# Substitutions in a minibinder against a DUF4160 protein

The target is a bacterial DUF4160 domain-containing protein.

Target sequence: MPKYSFLKYGIEIRPNEHNHKGQMAHIHIYIHGEEVGSMFLNGELRDGKLKSKDMKIVRQYVLENADEFQALWNEYQNSAY

Starting minibinder sequence: MSLDEVLGELADAAYERAKKISKEEKERLVAAVKEYGEKMARSLSPEERKKLALAISIIAGLILEVGEDEDQ

Predicted complex (target, then binder):
Amino acid sequence: MPKYSFLKYGIEIRPNEHNHKGQMAHIHIYIHGEEVGSMFLNGELRDGKLKSKDMKIVRQYVLENADEFQALWNEYQNSAY
Amino acid sequence: MSLDEVLGELADAAYERAKKISKEEKERLVAAVKEYGEKMARSLSPEERKKLALAISIIAGLILEVGEDEDQ
């Protein structure tokens, strides 16, 4: 499974989430290796809680990489067939 | 120390400093962070330079945004 590492954060796009038909594209957020939440590619927190500093960093990272993450999400959706 | 660890420590230090300084001083802090990043880049691979550039951009945004949330 692809994982992205950035500072103390981990970002993961899960291939098995294509099983949840109709889901908007999102990534999962790890801090020091522990999952803390998930975020839509527009920077909105989907699930979980982040401190304000962590939210600002992760949101900007996701927004800057949104096209790449969207492409990988779409690839996983196509592979589910 | 890994690049992620170095940049993480830079982000933490810059954030804490930015909470204590004026908007004008934040602009100078951003410039200092970018200069530090330029010096770091000289010893990095092209892939590492891409991560560095993104990290510096994010840290700059963090510096400029801190304190605005405190004003509500």
């Amino acid at each position: 499974m692809p994982k992205y590492s950035f500072l103390k954060y981990g970002i993961e796009i899960r291939p098995n989430e294509h099983n949840h038909k109709g889901q908007m594209a999102h990534i999962h957020i790890y801090i020091h290796g522990e999952e803390v939440g998930s975020m839509f590619l527009n920077g909105e927190l989907r699930d979980g809680k982040l401190k304000s500093k962590d939210m600002k960093i992760v949101r900007q990272y996701v927004l800057e990489n949104a096209d790449e993450f969207q492409a990988l999400w779409n690839e996983y959706q196509n592979s589910a067939y | 120390m890994s690049l992620d660890e170095v940049l993480g420590e830079l982000a933490d230090a810059a954030y804490e400093r930015a909470k204590k300084i004026s908007k004008e001083e934040k602009e100078r802090l951003v410039a200092a962070v970018k200069e530090y990043g330029e010096k770091m880049a000289r010893s990095l691979s092209p892939e590492e330079r891409k991560k560095l550039a993104l990290a510096i951009s994010i840290i700059a945004g963090l510096i400029l945004e801190v304190g605005e949330d405190e004003d509500q």

All structures and binding effects described here are predicted by computer, and none is measured in an experiment.

## Design 1: Y15W + I58K

Y15W + I58K scores far below the starting design. The complex cannot be modelled reliably. Binder Ile58, on helix 3, originally nestles among target Phe6, Ile57, Gln60 and Tyr61, a largely nonpolar site that probably resists a charge. Enlarging binder Tyr15, which rests against target Lys53 from helix 1, may also hurt.

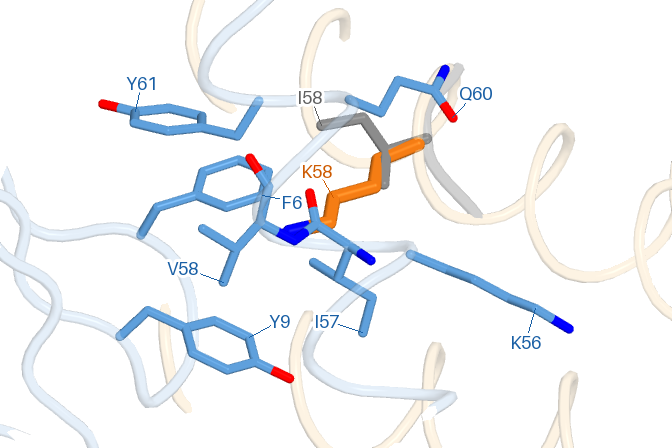
I58K overlaid on the earlier pose, with the old side chain gray, the new one orange, and target residues including Phe6, Ile57 and Tyr61 blue. Here and below, any dashes link polar atoms that lie close in one sampled model; the text goes by what most predictions agree on, which may be fewer bonds.

## Design 2: I58M + E65K

With I58M + E65K, predicted affinity decreases sharply. No dependable binding geometry emerges. Methionine keeps binder position 58 nonpolar but may fit less well than branched isoleucine. Binder Glu65 grazes target Lys56, so a lysine there could add repulsion.

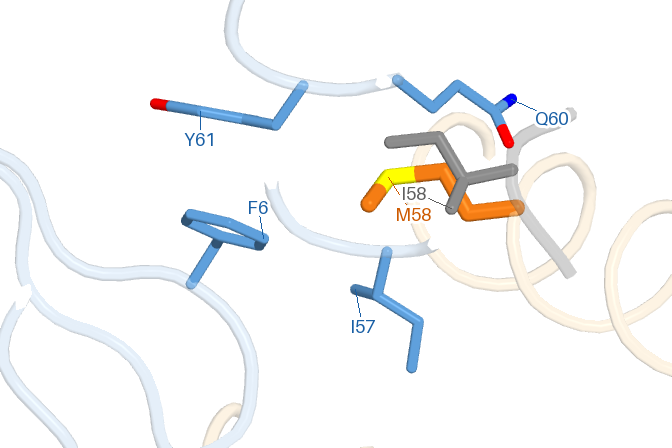
I58M among target Phe6, Ile57, Gln60 and Tyr61.

## Design 3: D12E + Y15S

D12E + Y15S is predicted to bind more weakly. Binder Glu12 preserves Asp12's salt bridge to target Lys53, but Ser15 hardly reaches that lysine, suggesting lost packing along its hydrocarbon stem. Binder Leu7 and Leu62 also lose contact with target Leu7 and Lys56, respectively.

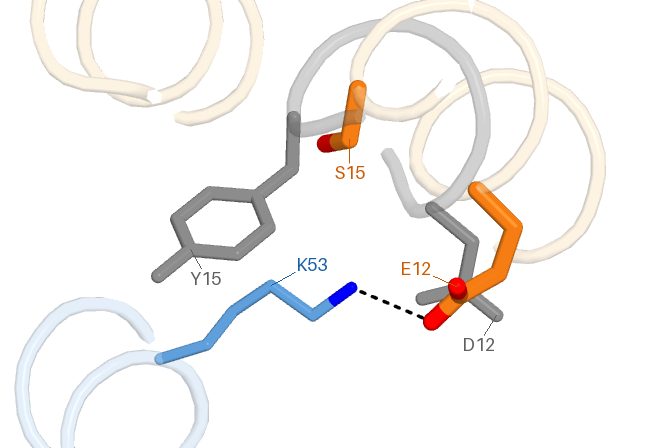
D12E + Y15S beside target Lys53.

## Design 4: D4P + D69W

D4P + D69W underperforms badly in silico. Its placement on the target is uncertain. Binder Asp4, on helix 1, hydrogen-bonds to target Ser5 and the backbone of target Leu7; proline lacks that polar side chain and may distort the helix. Binder Asp69, in the tail loop, has no stable contact to lose.

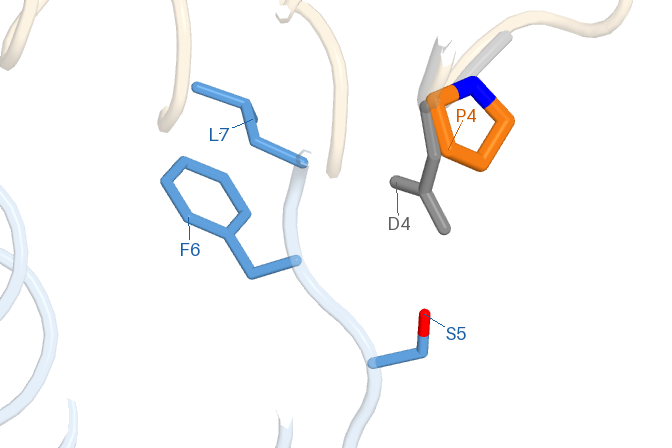
D4P overlaid on the earlier pose, near target Ser5, Phe6 and Leu7.

## Design 5: Y15F + L54M

Y15F + L54M is predicted to bind worse. Binder Phe15 still lies against target Lys53, and Met54 on helix 3 meets target Phe6, Tyr61 and Glu64, as leucine does. These unchanged contacts leave the decline unexplained.

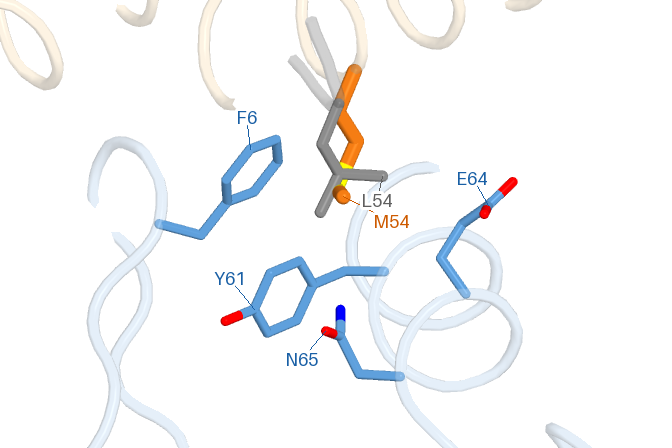
L54M with target Phe6, Tyr61, Glu64 and Asn65.

## Design 6: S57K + G67S

Predicted affinity increases with S57K + G67S. Binder Ser57, on helix 3, only brushes target Gln60, whereas the longer, positive Lys57 lies along target Glu64 and forms a salt bridge with it. Binder loop position 67 makes no lasting contact before or after. The bridge is a plausible cause, though neither substitution is tested alone. Both enter the working design.

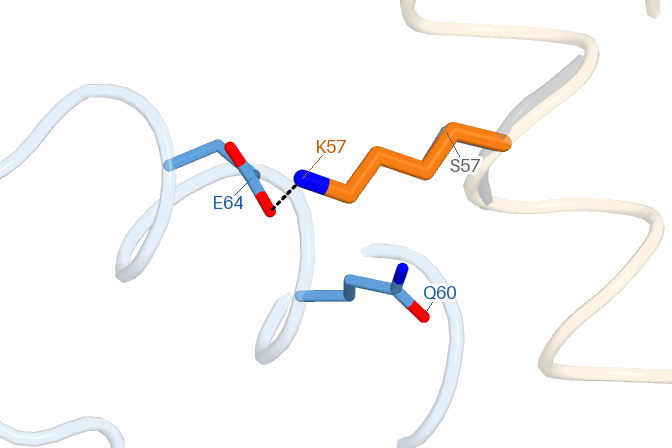
S57K near target Gln60 and Glu64.

## Design 7: G8Y + G61H

G8Y + G61H is predicted to bind more tightly than the working design. Both binder glycines offer little or no contact. On helix 1, Tyr8 now presses against target Leu7 and Lys8 and hydrogen-bonds to target Lys8 and Lys53. On helix 3, His61 meets target Gln60. The rings appear to fill vacant space, and replacing glycine may also steady the helices. Both are carried forward.

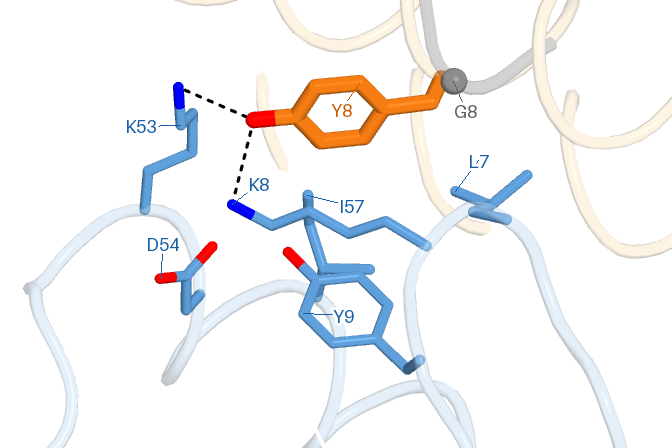
G8Y with target residues including Leu7, Lys8, Tyr9 and Lys53.

## Design 8: Y15A + L54V

Y15A + L54V scores far below the new working design. Binder Ala15 no longer reaches target Lys53, and binder Tyr8 loses its hydrogen bond to that lysine. Binder Val54 retains target Tyr61 but gives up Phe6 and Glu64. Both replacements seem too short to span the interface.

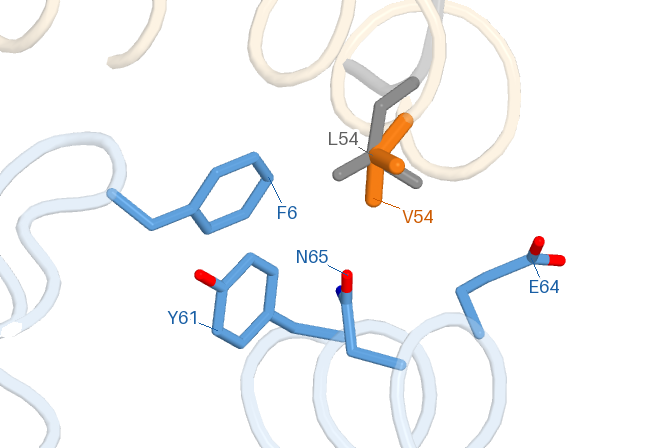
L54V beside target Phe6, Tyr61 and Glu64.

## Design 9: I58Y + E70D

I58Y + E70D is predicted to bind much more weakly. Yet binder Tyr58 keeps isoleucine's partners and adds a hydrogen bond to target Glu64, while Asp70 in the tail gains a salt bridge to target Lys56. Elsewhere, binder Asp4 loses its bond to the target backbone, and binder Ala55 and Lys57 lose packing against target Phe6 and Glu64, respectively. The bulky ring may unsettle its neighbours, outweighing the added bonds.

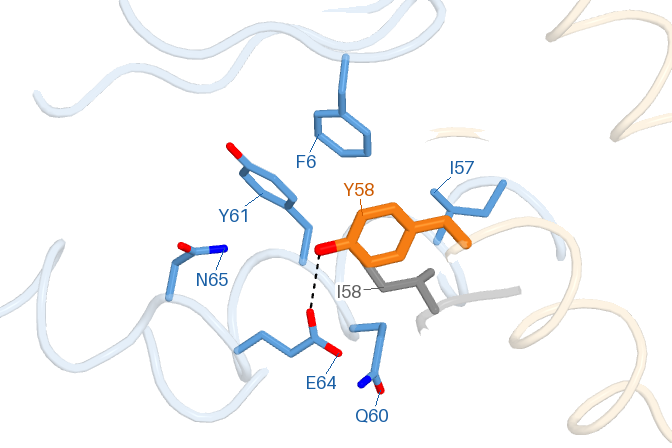
I58Y among target Phe6, Ile57, Gln60, Tyr61 and Glu64.

## Design 10: L54F + E65G

L54F + E65G brings a large decrease in predicted affinity. Binder Phe54 keeps leucine's partners, and position 65 still only skims target Lys56. However, binder Ile58 parts from target Tyr61, and binder Leu7 from target Leu7. The ring may wedge the surfaces apart, or glycine may loosen the end of helix 3.

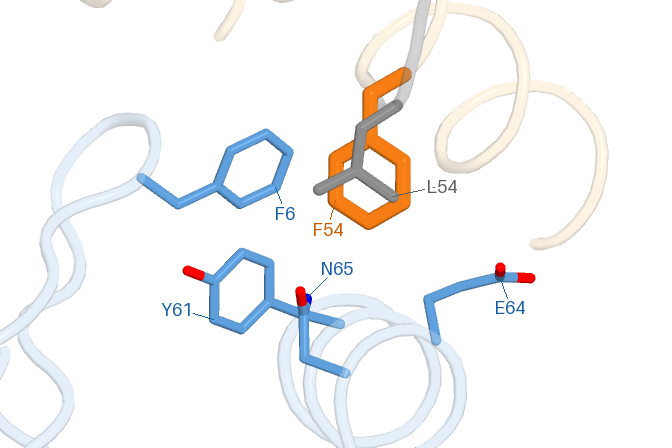
L54F with target Phe6, Tyr61 and Glu64.

## Design 11: E24A + H61F

E24A + H61F scores about level with the working design. Binder Phe61 leans on target Gln60 as histidine does, suggesting that either ring serves, and binder Lys51 picks up target Phe6. Binder position 24, on helix 2, stays out of the interface. Neither substitution is kept.

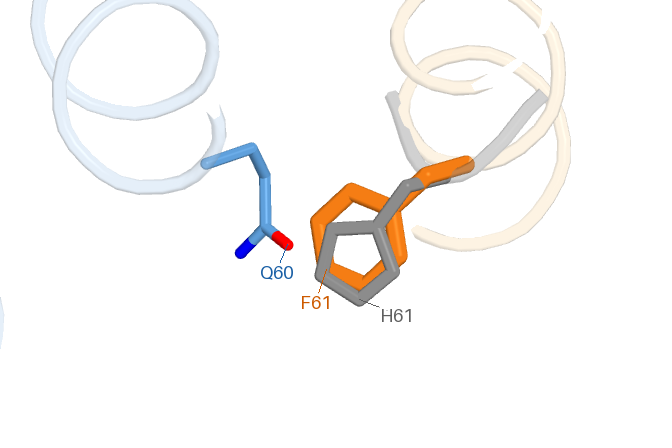
H61F beside target Gln60.

## Design 12: Y15K + E70Q

Y15K + E70Q is predicted to bind far worse. There is no trustworthy model of the complex, but trading binder Tyr15's ring for a positive charge could repel target Lys53. Binder Glu70 has no regular partner beforehand.

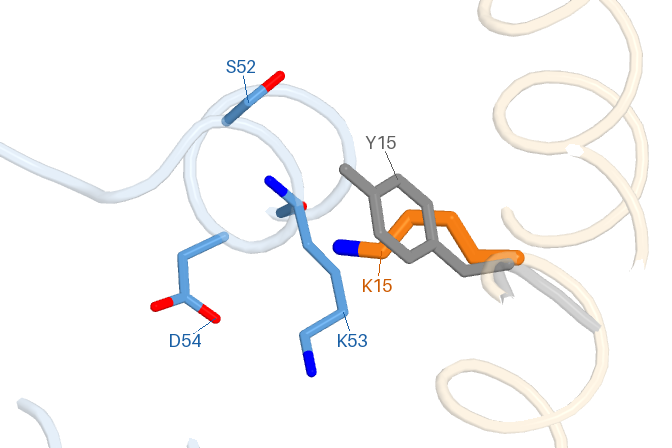
Y15K overlaid on the earlier pose, near target Ser52, Lys53 and Asp54.

## Design 13: D4N + E65L

D4N + E65L underperforms in silico. Binder Asn4 keeps the hydrogen bonds to target Ser5 and Leu7 and adds packing with target Phe6, while binder Leu65 loses only a glancing contact with target Lys56. The contacts explain little, although removing negative charges may weaken attraction to this lysine-rich surface.

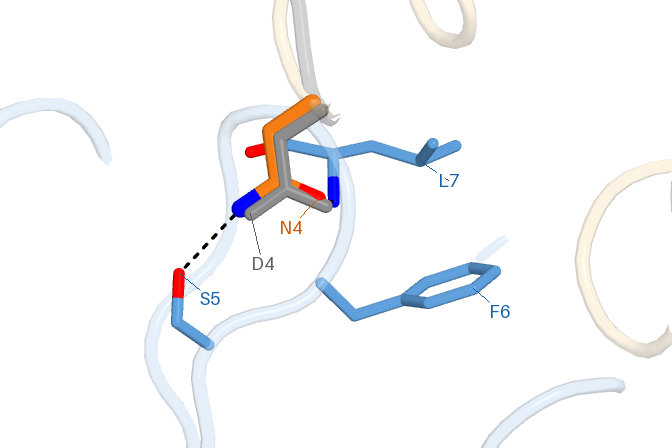
D4N with target Ser5, Phe6 and Leu7.

## Design 14: L62E + E65R

Predicted affinity decreases steeply for L62E + E65R. The binding arrangement is unresolved. Binder Leu62, on helix 3, covers target Lys56 and Ile57, so glutamate would probably bury a charge against nonpolar atoms. Binder Arg65 could also repel target Lys56.

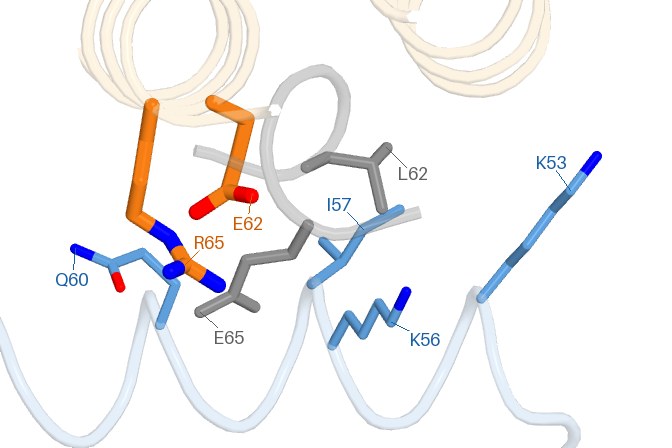
L62E + E65R near target Lys53, Lys56, Ile57 and Gln60.

## Design 15: D4S + L54F

D4S + L54F scores far below the working design. The binder cannot be placed with confidence. Its Ser4 may be too short for aspartate's hydrogen bonds to target Ser5 and Leu7, and its Phe54 may crowd target Phe6 and Tyr61.

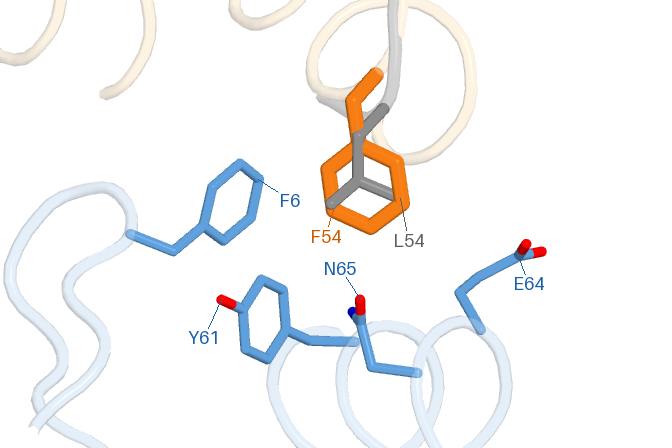
L54F near target Phe6, Tyr61, Glu64 and Asn65.

## Design 16: Y8F + I58S

Y8F + I58S greatly underperforms in silico. No reliable complex emerges. Binder Phe8 lacks tyrosine's hydrogen-bonding hydroxyl, and the small, polar Ser58 would likely leave a gap between target Phe6, Ile57 and Tyr61. Either loss could matter.

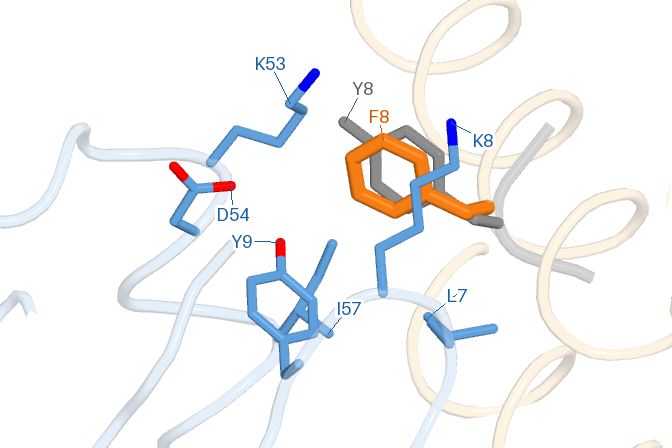
Y8F with target residues including Leu7, Lys8 and Lys53.

## Design 17: Y15E + K57S

Y15E + K57S is predicted to bind much worse. Its position on the target is unclear. Binder Ser57 cannot form lysine's salt bridge to target Glu64, and Glu15 removes the ring that rests on target Lys53. Any attraction between the new glutamate and that lysine apparently fails to compensate.

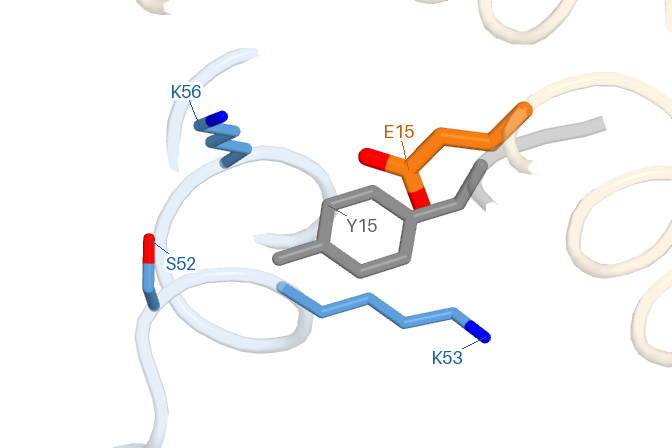
Y15E near target Ser52, Lys53 and Lys56.

## Design 18: V66A + E70D

V66A + E70D outperforms the working design in silico. Binder loop position 66 stays at the fringe of target Lys56. Unlike Glu70, binder Asp70 forms a salt bridge with that lysine and rests against target Ser52. Binder Asp71 now touches target Lys51 and hydrogen-bonds to target Ser52. Anchoring the tail probably helps, though V66A may contribute, and the result suggests that I58Y is the liability in design 9. V66A and E70D are both kept.

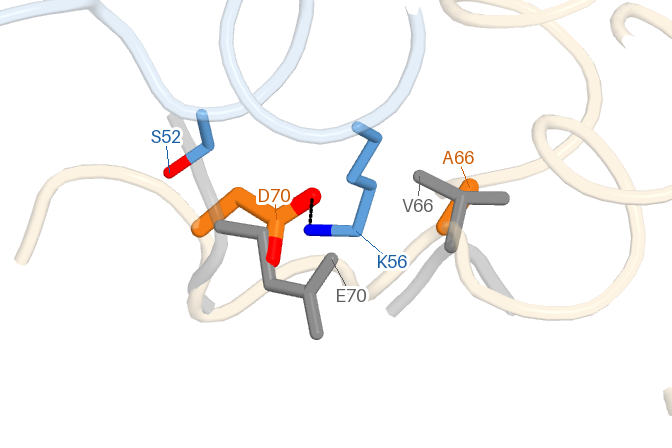
V66A + E70D beside target Ser52 and Lys56.

## The resulting design: G8Y + S57K + G61H + V66A + G67S + E70D

Design 18 is the best overall. It is predicted to bind far better than the start, with a confidently modelled interface.

Final sequence: MSLDEVLYELADAAYERAKKISKEEKERLVAAVKEYGEKMARSLSPEERKKLALAIKIIAHLILEASEDDDQ

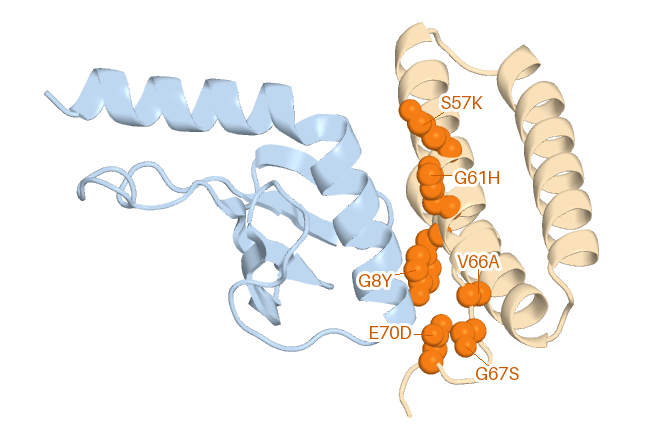
The whole final complex, with the target pale blue, the binder pale orange and side chains that differ from the start as orange spheres.

## What this target wants from a binder

The predictions favor a closely fitted nonpolar core on binder helix 3: Leu54, Ala55, Ile58 and Leu62 over target Phe6, Ile57 and Tyr61. Beside it, they favor a long positive side chain at binder position 57 for target Glu64, and a ring at 61 for target Gln60.

On helix 1, the favored binder hydrogen-bonds to a target loop through Asp4 and surrounds target Lys53 with a hydrogen bond from Tyr8, a salt bridge from Asp12 and the ring of Tyr15. Its acidic tail, Asp70 and Asp71, engages target Lys51, Ser52 and Lys56.

The predictions disfavor resizing binder positions 54 and 58, putting polar or charged groups at 58 or 62, and replacing Asp4, Tyr15 or Glu65. Because substitutions come in pairs, these single-position preferences remain inferences. The predicted gains all preserve the existing core and add contacts at its edges.